Mutations in a minibinder against an AIG2-like domain protein

The target is a gamma-glutamylcyclotransferase AIG2-like domain-containing protein from Eubacteriales, and the sequence used here may be just one domain of it. Its site mixes aromatic side chains, arginines and loops with an exposed strand near the C-terminus.

Target sequence: MYYFAYGSNLNKEQMMSRCPDAIPVARVKLHGYQLTFNRVADIVEEEQAITWGAIYTVSSEDIKKLDRYEGYPRLYNKMPVTVEDNLGNIYQAFAYVLTIKGLNEPSDGYYHIIEQGYRDWGLPQKPLREALKRSRLRVPVGHSEGLWRL

Starting minibinder, 91 residues: MKRVIIRREFKLKRDLGFEELYYLAGRIEKVVKEILLDIFGEVLDHTVEIVFDLERNKVKVELELEAPEEKKEEIERELDKRLKKLIKENQ

This is the structural model for those sequences.
Amino acid sequence: MYYFAYGSNLNKEQMMSRCPDAIPVARVKLHGYQLTFNRVADIVEEEQAITWGAIYTVSSEDIKKLDRYEGYPRLYNKMPVTVEDNLGNIYQAFAYVLTIKGLNEPSDGYYHIIEQGYRDWGLPQKPLREALKRSRLRVPVGHSEGLWRL
Amino acid sequence: MKRVIIRREFKLKRDLGFEELYYLAGRIEKVVKEILLDIFGEVLDHTVEIVFDLERNKVKVELELEAPEEKKEEIERELDKRLKKLIKENQ
């Protein structure tokens, strides 16, 4: 089954740790959706927008792990998406989307994970920075480090 | 102005998924900024570190900033009050 990642699971190190059997497939884009942040990554309908991301193949066991990590169905829900790569290949996949819509800045550590994920897949950085800017509005400078430790 | 370091710890009542922890971390960061804005009239430069101890279901928050030493207790009190409320509401 194809899984469309557009947030922190773009980070290949994180994704392979979460789902060791998942296989990276292709960088892709989703038409008609805009990347947003409401503390964590989300996509919302916007006719002229594109959300960049990547496709993984995932097993049914991988999906059980992802559901737990994403807080499905409490934090994220699932939706089918149709995405395309730079060669015009079309993929039918699923994506996680937030149940609570809005704009709020993510933590600095979380954003850094996604930023590295964009580099891992060679995605254009500008849409990511613009999504962050929209989530901040007029938020004063501040930061957080070390989101979690075991 | 002195270097003020404040460390607080809060209980989590249930297991949260990784993205739920990131969501909570973002909310904690915002509350810290709101406290600084309320006390000082501006968000002072600061570092906040958030560590989730999943084995003990706890979240540890460390705030470091340059501030008047006499404000330390007020900041601690606001952190306790507002973060306990925030964490309770998200469980």

The binder's first helix lies across target R39, Y69, L75 and Y110, while its second strand runs beside target E145 to R149. Each step mutates the incumbent, the best design so far. Every structure and outcome here is computed, with no experimental measurement behind it.

We begin with F18H, in the first helix, which is predicted to be tolerated, with no real change in rank. Histidine keeps the backbone hydrogen bond and packing with target Y69, and trades contact with target R18 for L150. Either ring seems adequate, and the starting design remains the incumbent.

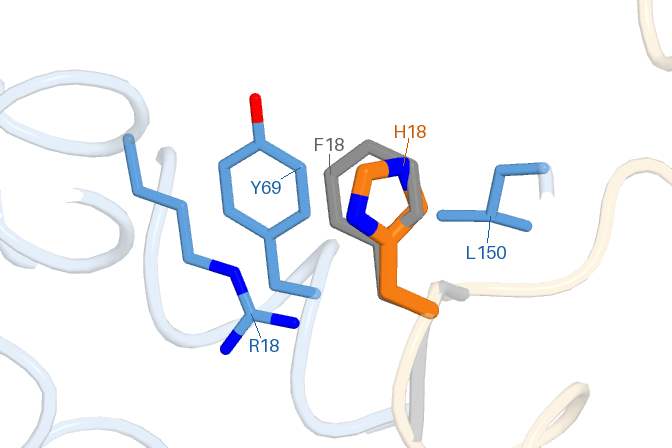
F18H beside target R18, Y69 and L150, with the old side chain in gray, the new one in orange and target residues in blue. In every panel, a dashed line is a polar contact in that particular model; a bond that most other predictions lack is treated as absent in the text.

Y22E, a turn along the helix, ranks far better and is carried forward. Tyrosine rests against target Y110, I113 and W148. Glutamate still touches both aromatics, but also forms a salt bridge with target R39 and hydrogen bonds to target R39, S107 and W148. The likely lesson is that this patch, although lined with aromatics, offers a positive charge and hydrogen-bond donors that suit a carboxylate.

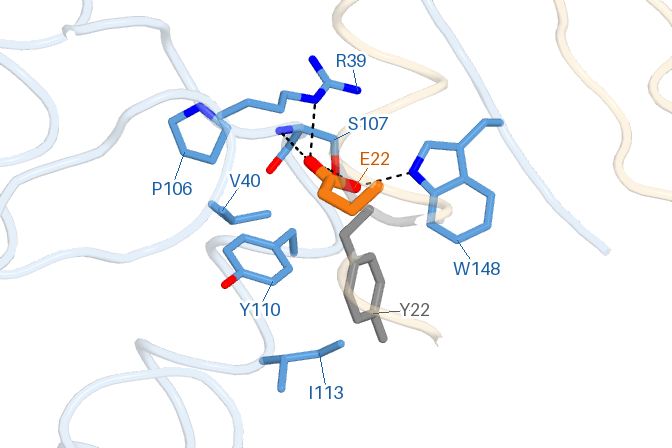
Y22E among target R39, V40, S107, Y110, I113 and W148.

Q91H, at the binder's C-terminus, leaves the rank essentially unchanged and is not kept. Glutamine only grazes target R74 and histidine finds no lasting partner, so little appears to be at stake.

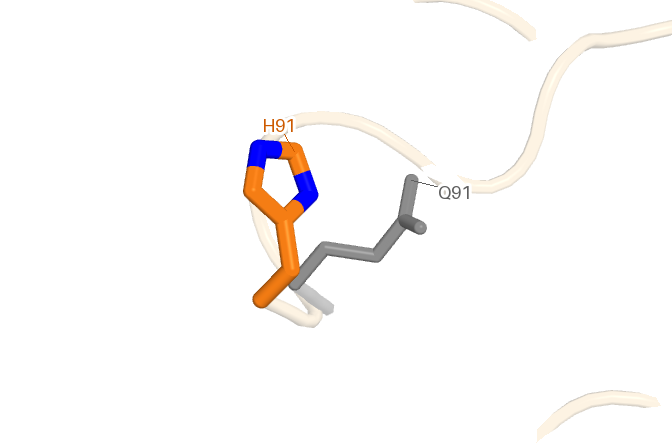
Q91H, with no target residue near enough to be drawn.

With E29P, predicted binding is much weaker. In the incumbent, binder E29 forms a salt bridge with target R39, whereas proline merely brushes target S144. Further back along the helix, binder F18 loses its backbone hydrogen bond to target Y69. Proline lacks the amide hydrogen a helix relies on, so distortion may compound the loss of the charge pair.

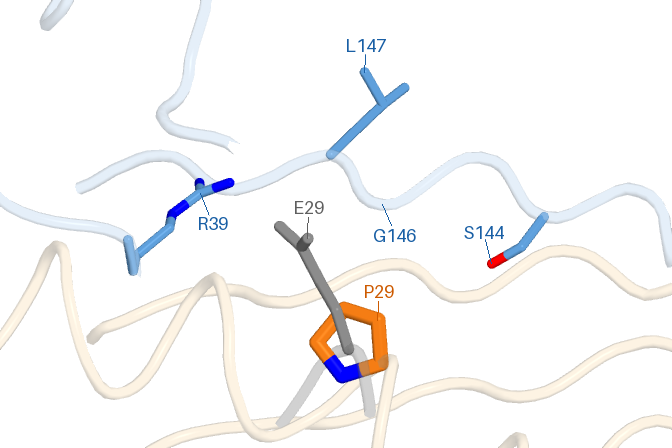
E29P near target R39, S144, G146 and L147.

E19N, early in the same helix, ranks about level with the incumbent and is set aside. Glutamate hydrogen-bonds to target S8 and Y110 but sits close to the negative charge of target E70. Asparagine turns that encounter into a hydrogen bond while giving up the bonds to S8 and Y110. Gain and loss may simply cancel.

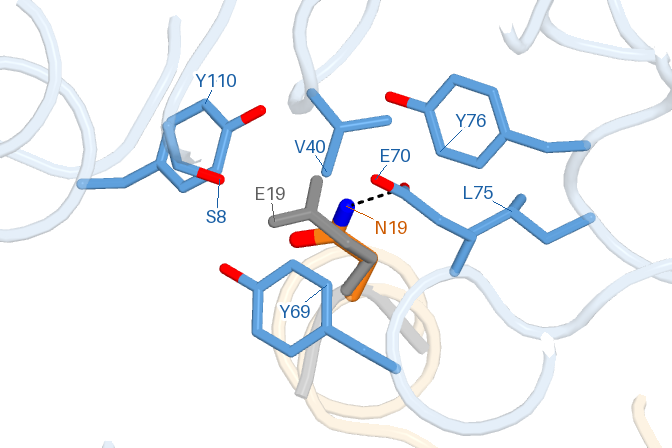
E19N with target S8, V40, Y69, E70, Y76 and Y110.

E19Q ranks better and joins Y22E in the incumbent. Like asparagine, glutamine is neutral and hydrogen-bonds to target E70. Being a methylene longer, it also keeps the hydrogen bond to target Y110 while nestling against target Y69 and Y76. It seems to supply the reach of glutamate without the repulsion.

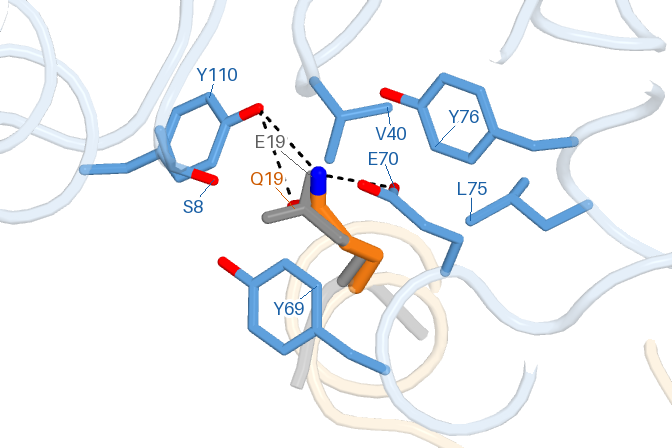
E19Q surrounded by target S8, Y69, E70, Y76 and Y110.

Next door, E20K is predicted to be severely damaging. The incumbent's glutamate lies against target G71 and L75 and forms a salt bridge with target R74. Lysine would bring a positive charge toward that arginine, a plausible cause, but the mutant cannot be placed reliably on the target, so its contacts are unknown.

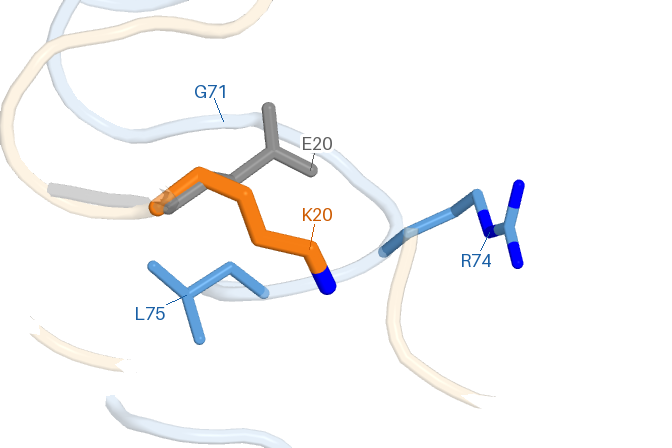
E20K beside target G71, R74 and L75.

E20I also ranks worse, though less drastically. Isoleucine preserves the packing against target G71 and L75 but cannot pair with target R74. The order of acid, then neutral, then base suggests that charge matters at this position.

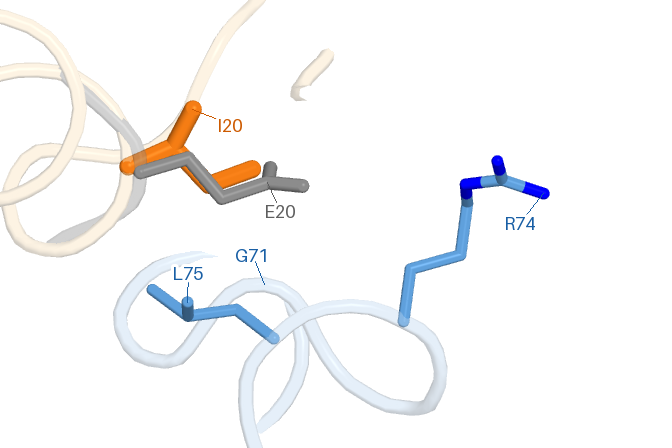
E20I with target G71, R74 and L75.

E22M is expected to hurt binding. Methionine lies against target Y110 and W148, much as the original tyrosine does, but forfeits the salt bridge to target R39 and the hydrogen bond to target S107. Binder E29 loses its own bridge to that arginine too. Hydrophobic contact apparently cannot replace this polar network.

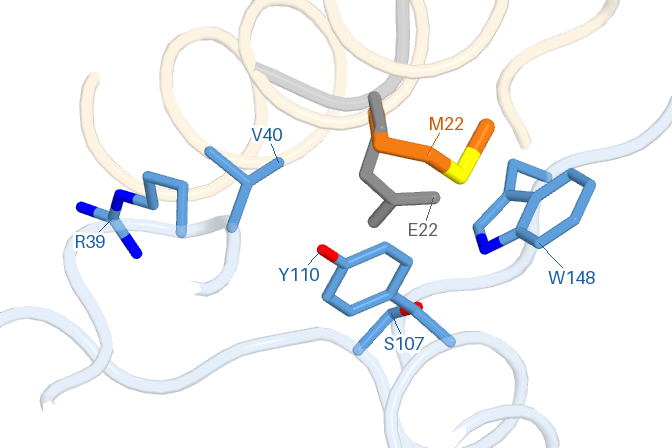
E22M among target R39, V40, S107, Y110 and W148.

The combination Q19Y + E20D + I50Y ranks far worse. It alters the glutamine bonded to target E70 and Y110, the acid paired with target R74, and a second-strand residue whose backbone bonds to target L147. No dependable arrangement of the complex emerges, so there are no new contacts to read. Tyrosine could crowd either site and aspartate could fall short, but no single mutation can be blamed.

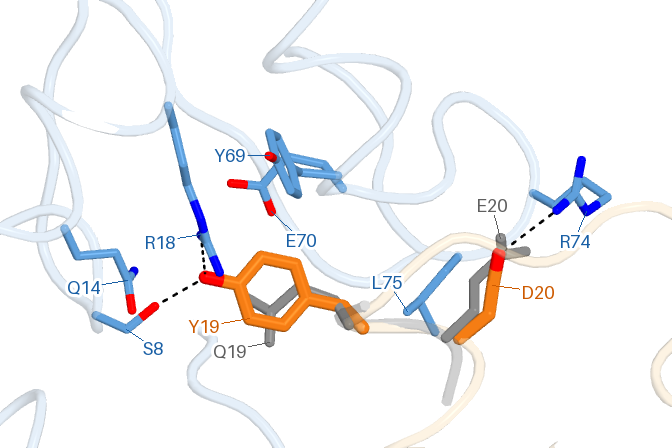
Q19Y + E20D near target S8, R18, Y69, E70, R74 and L75.

I50M is predicted to be tolerated, without moving the rank, and the incumbent stands. Methionine keeps the backbone hydrogen bond to target L147, adds one to target R149 and touches target W148. Strand pairing depends on main-chain atoms, which may explain the tolerance, though the contacts do not tell us why the additions bring no benefit.

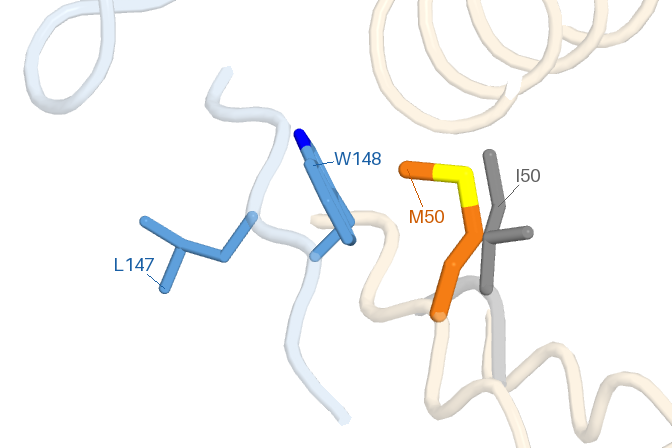
I50M alongside target L147 and W148.

Q19G makes predicted binding much weaker. The backbone hydrogen bond to target Y69 survives, but the hydrogen bonds to target E70 and Y110 vanish, along with the packing against the surrounding tyrosines. The side chain appears to do much of the work here, and glycine may also loosen the helix.

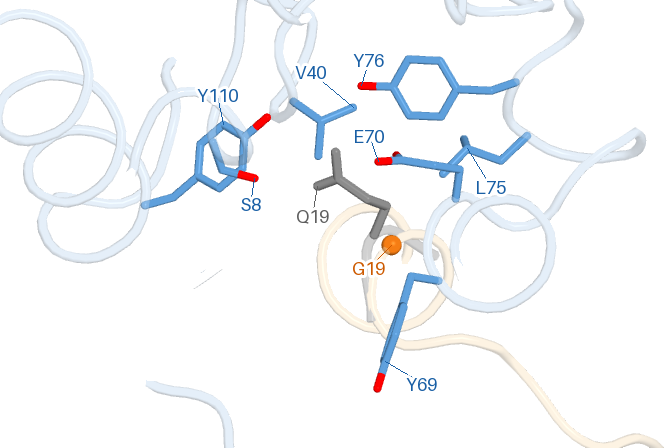
Q19G with target Y69, E70, Y76 and Y110.

V51Y, on the second strand, ranks neither better nor worse and is not adopted. Tyrosine retains valine's contact with target R149 and extends to target L150, while binder E49 loses its salt bridge to that arginine. There seems to be room for a large residue, but no net reward.

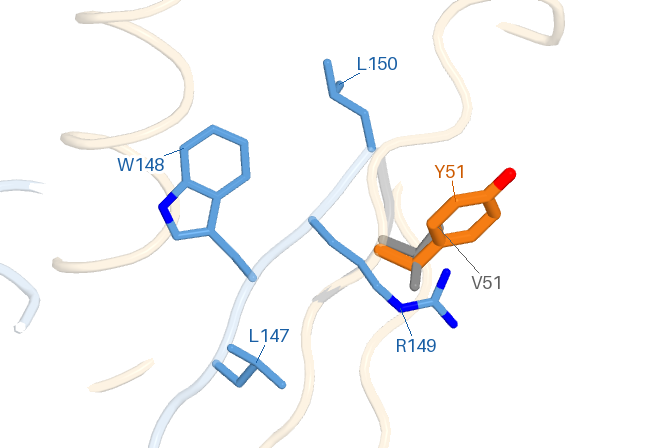
V51Y beside target L147, W148, R149 and L150.

E22P, back in the first helix, ranks far worse. It removes the carboxylate that pairs with target R39 and hydrogen-bonds to target S107, and the mutant settles into no trustworthy position on the target. Methionine gives up those same bonds at a smaller cost, so proline probably disturbs the helix as well.

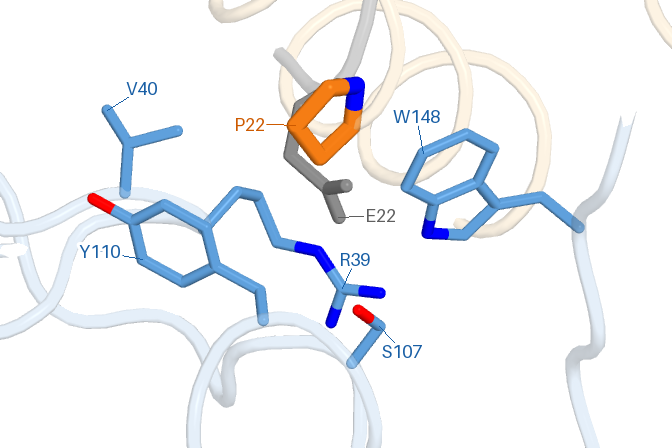
E22P among target R39, V40, S107, Y110 and W148.

K13S + R27E + E55F is predicted to be advantageous and becomes the incumbent. Binder positions 13 and 55 lie in loops and 27 in the first helix, and none holds a persistent target contact just before or after this step. The salt bridge from binder E20 to target R74 actually disappears, so the contacts do not explain the gain. A more negative binder might suit this arginine-bearing site, but that is conjecture, and the mutations are not tested separately.

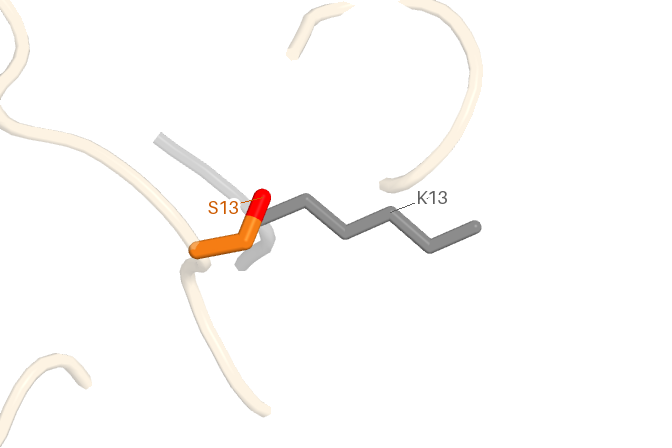
K13S, with no target residue close enough to appear.

The best design overall carries K13S + E19Q + Y22E + R27E + E55F. It ranks far better than the start, and its interface is predicted with confidence.

Final minibinder: MKRVIIRREFKLSRDLGFQELEYLAGEIEKVVKEILLDIFGEVLDHTVEIVFDLFRNKVKVELELEAPEEKKEEIERELDKRLKKLIKENQ

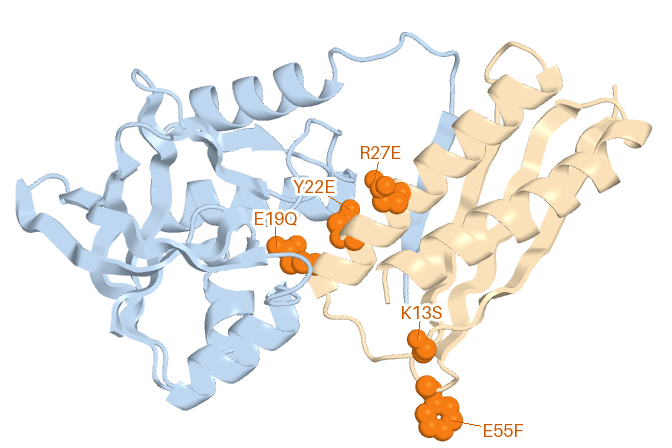
The whole final complex, with the target in pale blue, the binder in pale orange and the side chains that differ from the start as orange spheres.

The predictions favor a binder whose first helix matches the polar groups among this target's aromatics. Binder position 22 does best with glutamate, which engages target R39, S107 and W148. Position 19 prefers glutamine, a neutral amide long enough to bond to both target E70 and Y110. Glutamate also leads the residues tried at 20, near target R74, although its salt bridge is absent from the final model, and at 29, where it pairs with target R39 and is compared only with proline. Position 18 accepts phenylalanine or histidine.

The binder's second strand completes the modelled interface through backbone hydrogen bonds to target E145, L147 and R149, with binder F52 against target W148. Methionine at 50 or tyrosine at 51 is tolerated there without gain. The predictions argue against proline in the contact helix, glycine at 19, a positive or hydrophobic residue at 20, and trading the acid at 22 for hydrophobic bulk.